The target is an iron (metal) dependent repressor of the DtxR family, from Bacteroidota.

Target sequence: MEEKNELTTAEKTYLLKMYRVLATDSKRISTSQMAKLLEVKAPSATDMLKRLAARGLVSYSKYYGCEMTEEGIRIASVISRQLTLTRKFLIQKLDMNEEDSQRIAEKIITLNEPVLFKKIKRALILYKR

Starting minibinder, 69 residues: QRSSYTLYRFRFRYRGSRYRLNVLRSNSDPSSVSAYPGYNPDDDFDYDDLAYWEDYEIEAVGRALLRLV

This is the structural model for those sequences.
Amino acid sequence: MEEKNELTTAEKTYLLKMYRVLATDSKRISTSQMAKLLEVKAPSATDMLKRLAARGLVSYSKYYGCEMTEEGIRIASVISRQLTLTRKFLIQKLDMNEEDSQRIAEKIITLNEPVLFKKIKRALILYKR
Amino acid sequence: QRSSYTLYRFRFRYRGSRYRLNVLRSNSDPSSVSAYPGYNPDDDFDYDDLAYWEDYEIEAVGRALLRLV
Repeated sequence: MEEKNELTTAEKTYLLKMYRVLATDSKRISTSQMAKLLEVKAPSATDMLKRLAARGLVSYSKYYGCEMTEEGIRIASVISRQLTLTRKFLIQKLDMNEEDSQRIAEKIITLNEPVLFKKIKRALILYKR
Repeated sequence: QRSSYTLYRFRFRYRGSRYRLNVLRSNSDPSSVSAYPGYNPDDDFDYDDLAYWEDYEIEAVGRALLRLV
């Protein structure tokens, strides 16, 4: 189901980075750790985390740091799967090398076009190899 | 400030491939379970095949793995 307030590129980037930490290590992340991970200044990281918290995607506290909500994890997992499928599509169907495929897939997933990703997944499943 | 969920991280093998799966169980309703690929493209390329699976397949595996804990 489509959301009326679509996620921005920056919001998607933050959610993916947080999800990546969760996928390999489920720790709460301090604002300073997040700023370092994203190579931004701490006030910028704080502003974005507050926006994600206002969307109900992050739980933010100065005391214990931040973590993703259940809805944040759900949305981030969708974005992460879109990235994976898009990267594989570029490699397998368009013969793109891994480096270019990663970079271009990261740009493609900033598109708020669910139909594209449904078609990409279908193409990968229907005709393999 | 208590988390609304408990996160379980699983690793399993299926048909020669290794997978990571993140399973969330609601703390207020333990029958409420969500499951997601624990994939990280920067760390381990071998773990990304769950992206092809249907959501219901991923959830079914997640529920099965939870029975082991």

Every structure and binding outcome here is a prediction from computed models of the two proteins together, and none has been measured.

We begin with Y52G, and the modelled interaction gets weaker. The binder's Y52 sits in a loop, lying against the target's L85, K88 and L124. Glycine only grazes target I125, and the binder settles into a different position. Probably this greasy patch needs a large side chain to cover it. We keep the starting design.

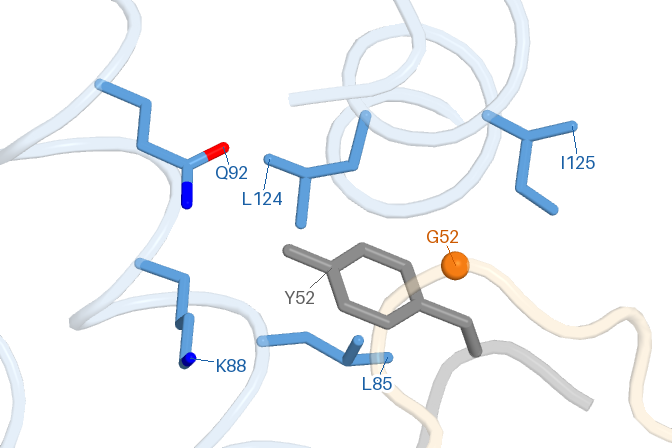
Y52G, with the old side chain in gray, the new residue in orange, and target L85, K88, Q92, L124 and I125 in blue. The close-ups each come from a single predicted structure, whose polar contacts are dashed; a bond that most other predictions lack is treated as absent in the text.

I58Q, in the binder's first helix, also ranks worse. Both side chains only brush target R81, so the direct contacts explain little. Elsewhere, binder Y36 loses touch with target R74 and gains Y19. Perhaps a hydrophobic residue at 58 helps hold the binder in shape.

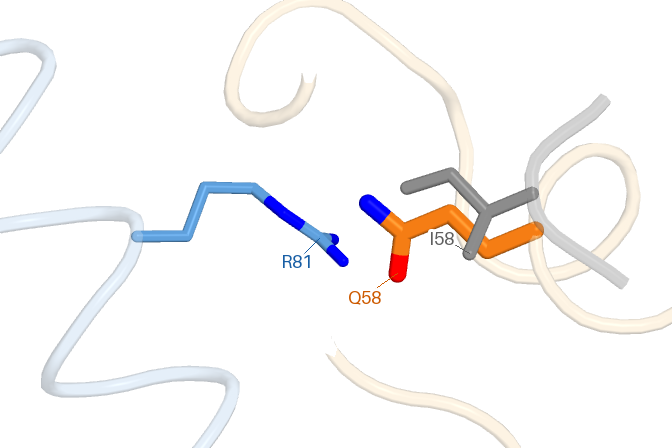
I58Q next to target R81.

With E54H, the ranking hardly moves. This loop glutamate has a marginal contact with target K121, and histidine has an equally marginal one with R81. Little seems to be at stake, and we stay with the starting design.

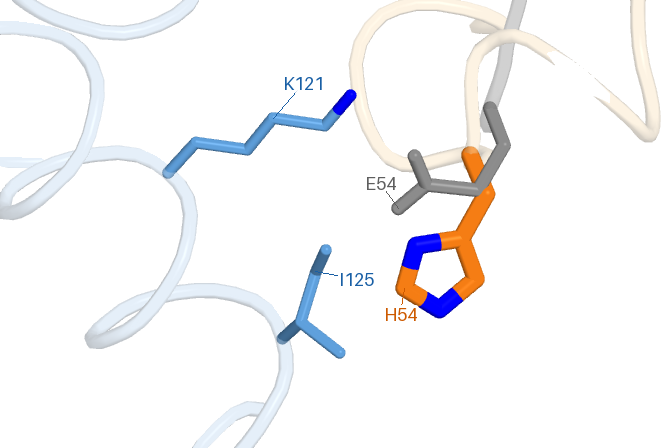
E54H with target K121 and I125.

R2P is expected to help. Neither arginine nor proline makes a lasting contact with the target from this loop, so the contacts offer no explanation. Proline restricts the backbone, and it might steady the binder's N-terminus. This mutant becomes the best design so far.

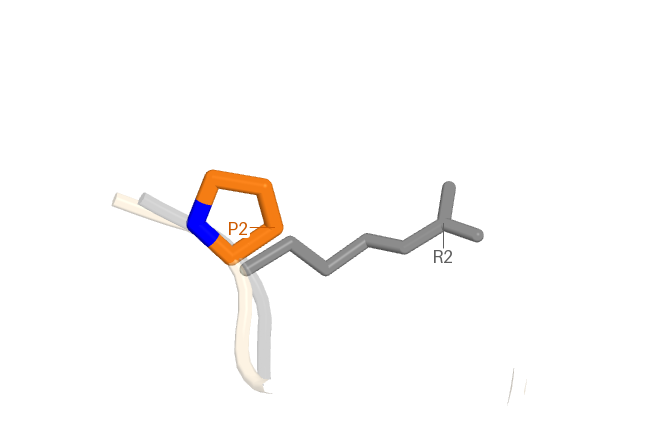
R2P, with no target residue near enough to draw.

Next door, S3M makes the modelled interaction much weaker. The binder's serine hydrogen-bonds to target K27 and E67, whereas methionine merely leans on E67. Binder Y5 and L7 also lose their hold on target K27. A small hydroxyl seems to suit this charged spot far better than a long, greasy chain, so serine stays.

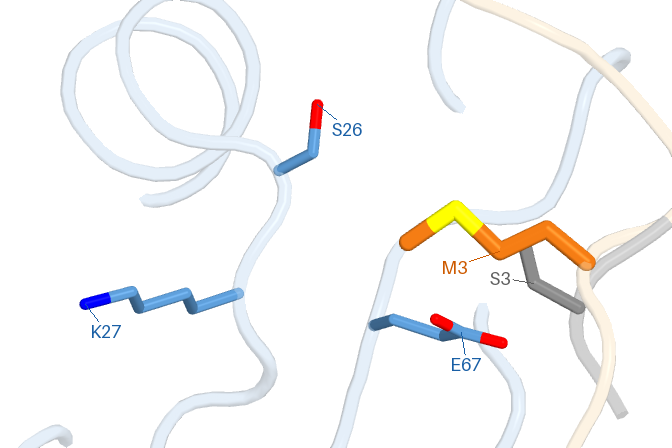
S3M among target S26, K27 and E67.

The double mutant L7E+R9S ranks far worse. On the binder's first strand, L7 rests against target L22 and K27, while R9 hydrogen-bonds to the backbone of target L22 and T24 and lies along D25. Neither replacement keeps a stable contact, and binder Y5 loses its bond to the backbone of target M68. The strand's grip appears to loosen, though we cannot divide the blame between the swaps.

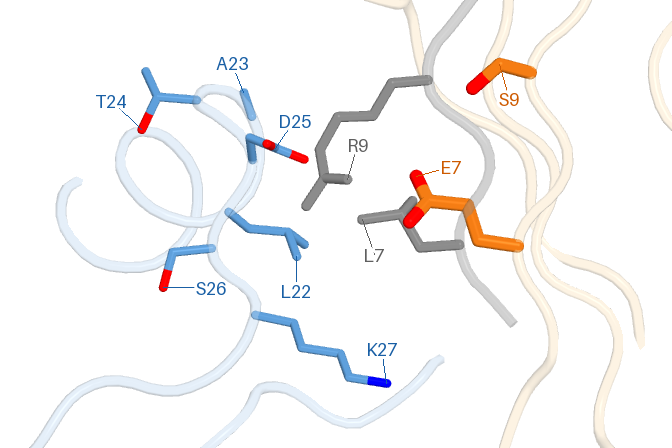
L7E+R9S beside the target stretch from L22 to K27.

For N22V+N27K, the modelled interaction gets stronger. On the binder's second strand, N22 only skims target Y19 and L22, while valine sits against target A23. Binder position 27, in a loop, stays clear of the target with either residue. Valine suits both a strand and a nonpolar neighbor, which makes it a plausible cause, but neither swap is tested alone. Both join R2P in the best design so far.

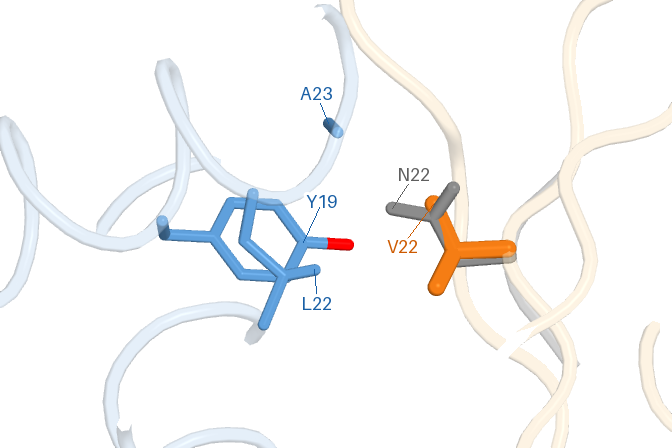
N22V with target Y19, L22 and A23.

Y56R leaves the ranking about where it was. Neither residue engages the target from this position in the binder's first helix, which may be why such a change in chemistry is tolerated. We keep the tyrosine.

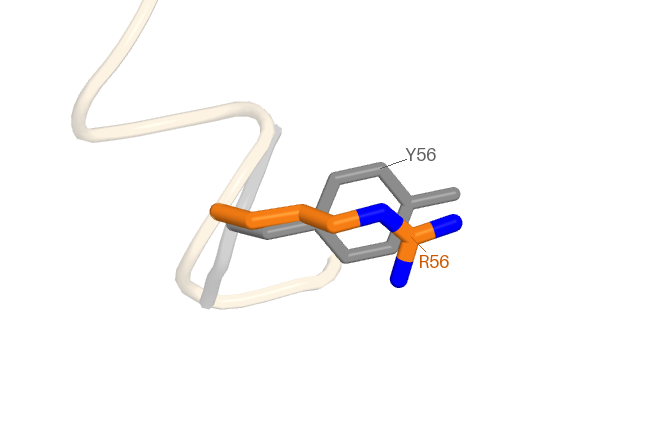
Y56R, with no target residue in drawing range.

E54Q is expected to make little difference. In the best design so far, binder E54 forms a salt bridge with target K121. Glutamine gives that up and just brushes R81. Taken with the histidine result, this suggests the charge is dispensable, but there is no gain to carry forward.

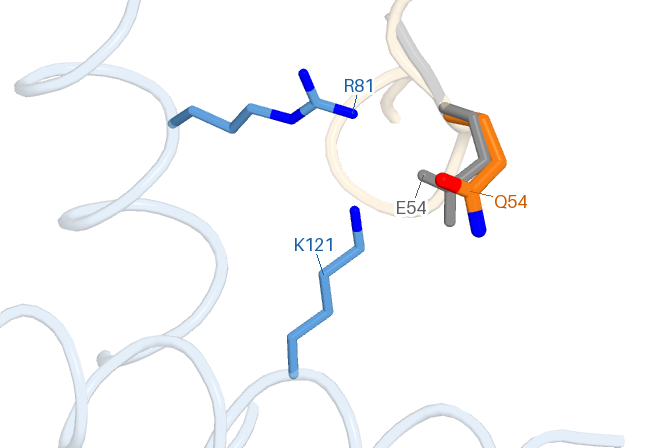
E54Q with target R81 and K121.

Y52F+I58L ranks about level with the best design so far. Phenylalanine keeps the tyrosine's contacts with target L85, K88, L124 and K128, adds I125, and bonds to K121 through its backbone. Leucine, like isoleucine, hardly reaches target R81. Meanwhile, binder L50, A51 and W53 lose their backbone hydrogen bonds to R81, so gains and losses may cancel. The ring at 52 seems to matter more than its hydroxyl. Neither swap is kept.

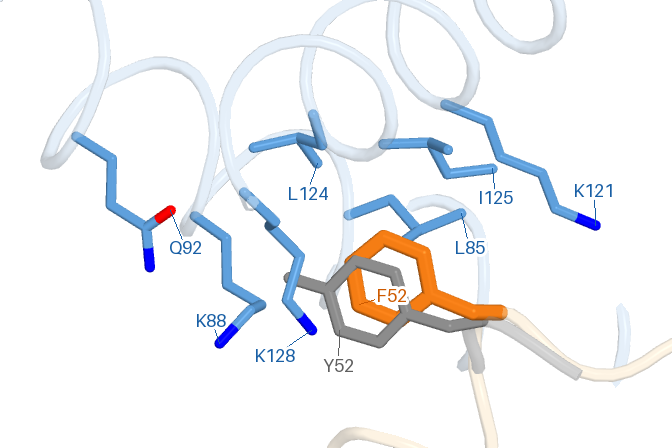
Y52F with target L85, K88, Q92, K121, L124, I125 and K128.

L24V strengthens the modelled interaction. On the binder's second strand, both residues sit against target E70 and I73, and the mutant gains a backbone hydrogen bond from binder W53 to target K121. The local contacts don't explain the gain, although valine's branched shape favors strands and may seat this one better. L24V joins the best design so far.

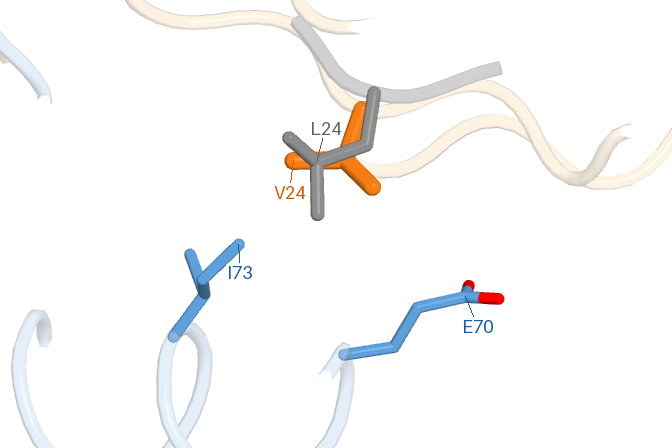
L24V against target E70 and I73.

P37Q is expected to hurt. On the binder's third strand, P37 hydrogen-bonds to target Y19 through its backbone and nestles against R81. Glutamine preserves the bond but loses the R81 contact. A compact, rigid ring probably fits here better than a flexible polar chain, and proline stays.

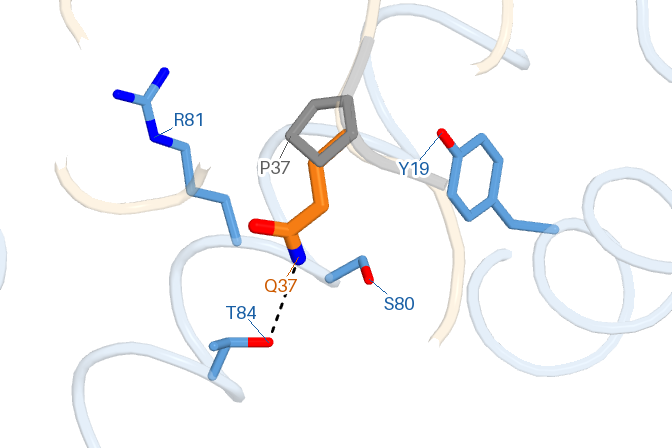
P37Q among target Y19, S80, R81 and T84.

With L7M+A51Q, the design ranks worse. Methionine leaves the leucine's partners, target L22 and K27, for I73. In the binder's loop, glutamine keeps alanine's backbone bond to target R81 and its contacts with T84 and L85. Elsewhere, binder W53 loses its bond to target K121, and the binder's K27 comes close to the target's K27, bringing like charges together. Either swap could be responsible, and we take neither.

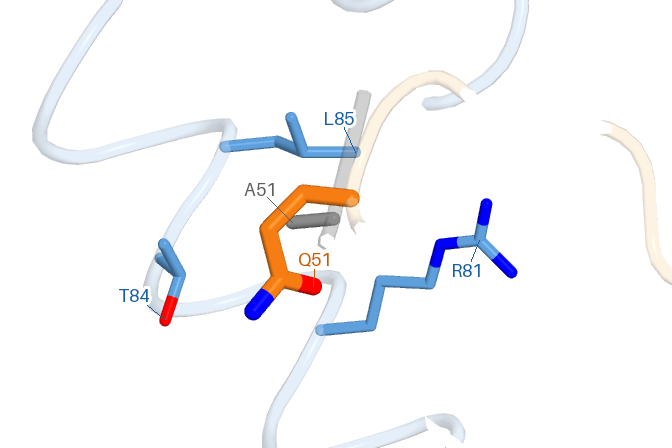
A51Q with target R81, T84 and L85.

S3F+D46T weakens the modelled interaction. Phenylalanine lies against target R28 and E67 but cannot make serine's hydrogen bonds to K27 and E67, and binder Y5 and L7 again come away from target K27. Binder loop position 46 has no lasting contact before or after. The resemblance to S3M points toward position 3, although D46T may contribute. Both swaps are dropped.

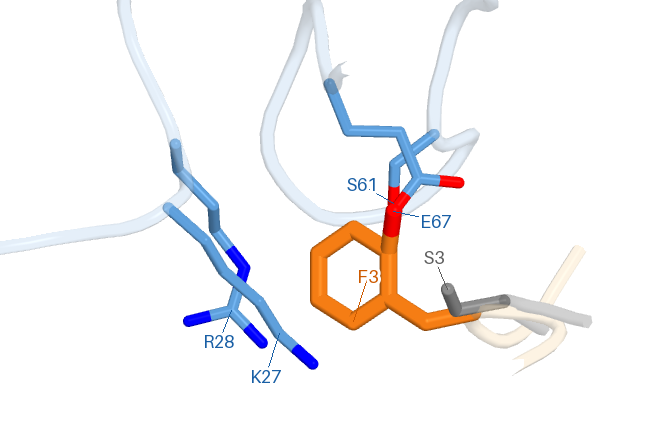
S3F with target K27, R28, S61 and E67.

S26R brings no real change in rank. The serine on the binder's second strand scarcely reaches target E70, while arginine lies against it and forms a salt bridge. The cost of taking those charges out of water and ordering a long side chain may offset the new pairing. We keep serine.

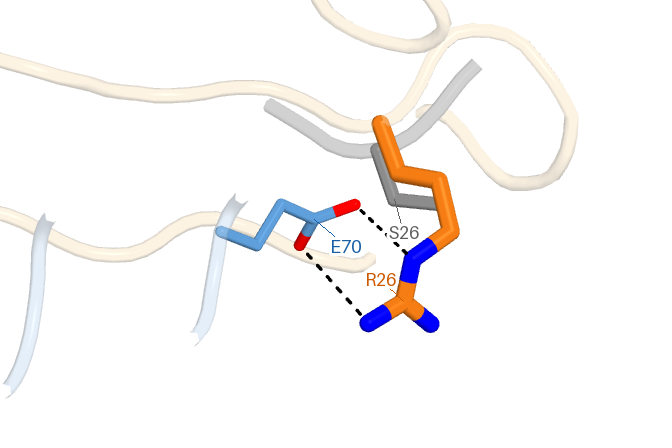
S26R beside target E70.

The modelled interaction is about as strong with Y39F as without it. The binder's loop tyrosine touches target R20 and T24, and phenylalanine retains only R20. The hydroxyl appears to add little, and the best design so far is unchanged.

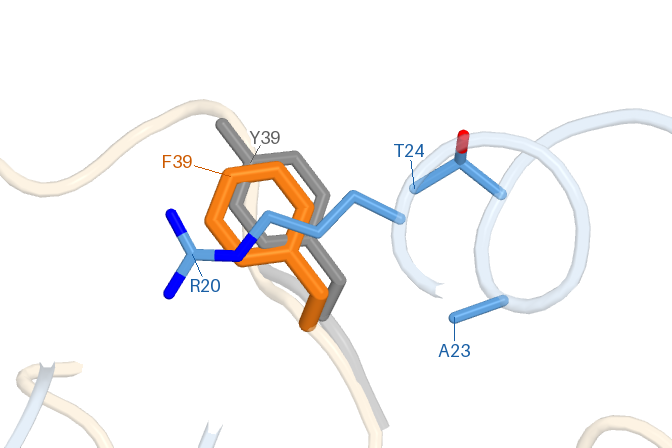
Y39F with target R20, A23 and T24.

R9N ranks worse. The binder's arginine now hydrogen-bonds to the backbone of target L22 and D25 and lies along T24. Asparagine still finds partners, bonding to the backbone of L22 and A23 and to D25, but binder V22 loses its contact with target A23. Arginine's reach and positive charge probably suit this run of backbone carbonyls, which would also fit the result with serine in L7E+R9S. We retain R9.

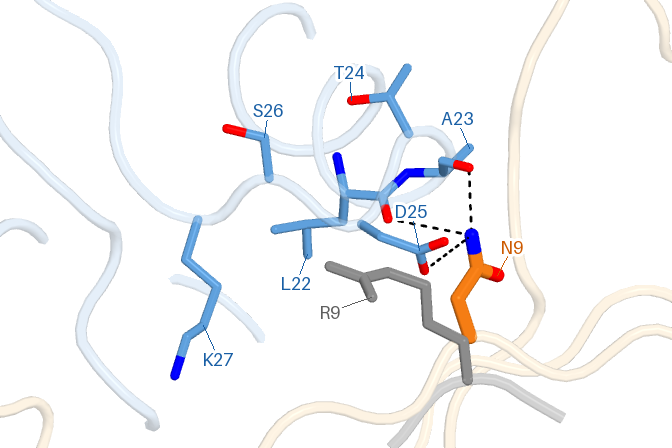
R9N alongside target L22, A23, T24, D25, S26 and K27.

Y5L is expected to hurt a great deal. From the binder's first strand, Y5 contacts target K27, T69, E70 and I73, hydrogen-bonds to the backbone of M68, and bonds to K27 through its own backbone. Leucine keeps only the E70 contact. Binder S3 also loses its bond to target K27, and binder V24 comes off E70. The tyrosine seems to anchor the whole neighborhood, so it stays.

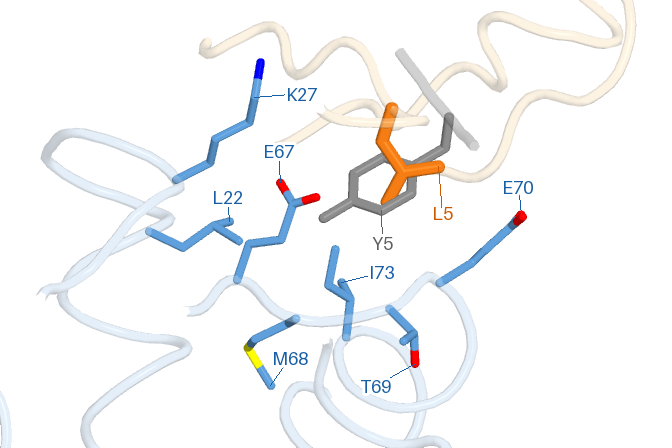
Y5L among target L22, K27, E67, M68, T69, E70 and I73.

The best design overall is therefore R2P+N22V+N27K+L24V. It ranks far better than the starting design, and its interface is predicted with confidence.

Final sequence: QPSSYTLYRFRFRYRGSRYRLVVVRSKSDPSSVSAYPGYNPDDDFDYDDLAYWEDYEIEAVGRALLRLV

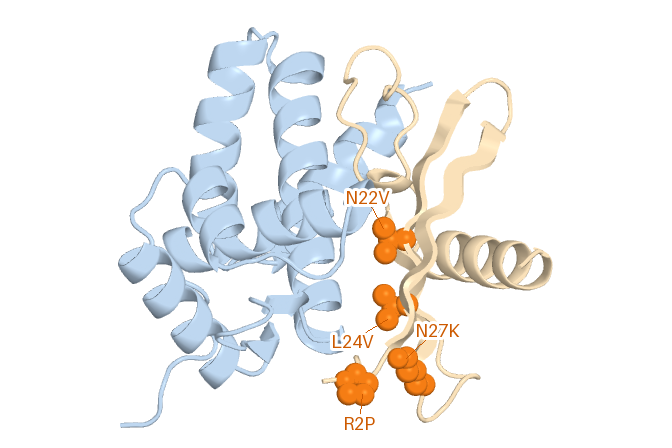
The final complex, with the target in pale blue, the binder in pale orange, and side chains that differ from the start as orange spheres.

So what does this target want from a binder? Around the target's L22 to K27 and E67 to I73, the predictions favor a small hydrogen-bonding serine at binder position 3, tyrosine at 5 and a long, positive arginine at 9. Leucine at 7 looks worth keeping too, though it is only ever changed in double mutants. On the second strand they favor compact valine at 24, and probably at 22. Proline at 2 is also favored, despite making no lasting contact.

Along the target's helices, the modelled interface relies on proline at binder position 37 against target R81, and an aromatic ring at 52 over target K88 and L124. Binder Y36 covers target I73, R74 and S77, while the backbone of binder A51 and W53 and the charge of binder D55 engage target R81, though their importance is never tested separately.

The predictions argue against bulky hydrophobic residues at binder position 3, shorter side chains at 5 or 9, glycine at 52, and glutamine at 37 or 58. They give little reason to chase salt bridges at the edge of the interface, since adding one at 26 or removing one at 54 leaves the ranking about the same.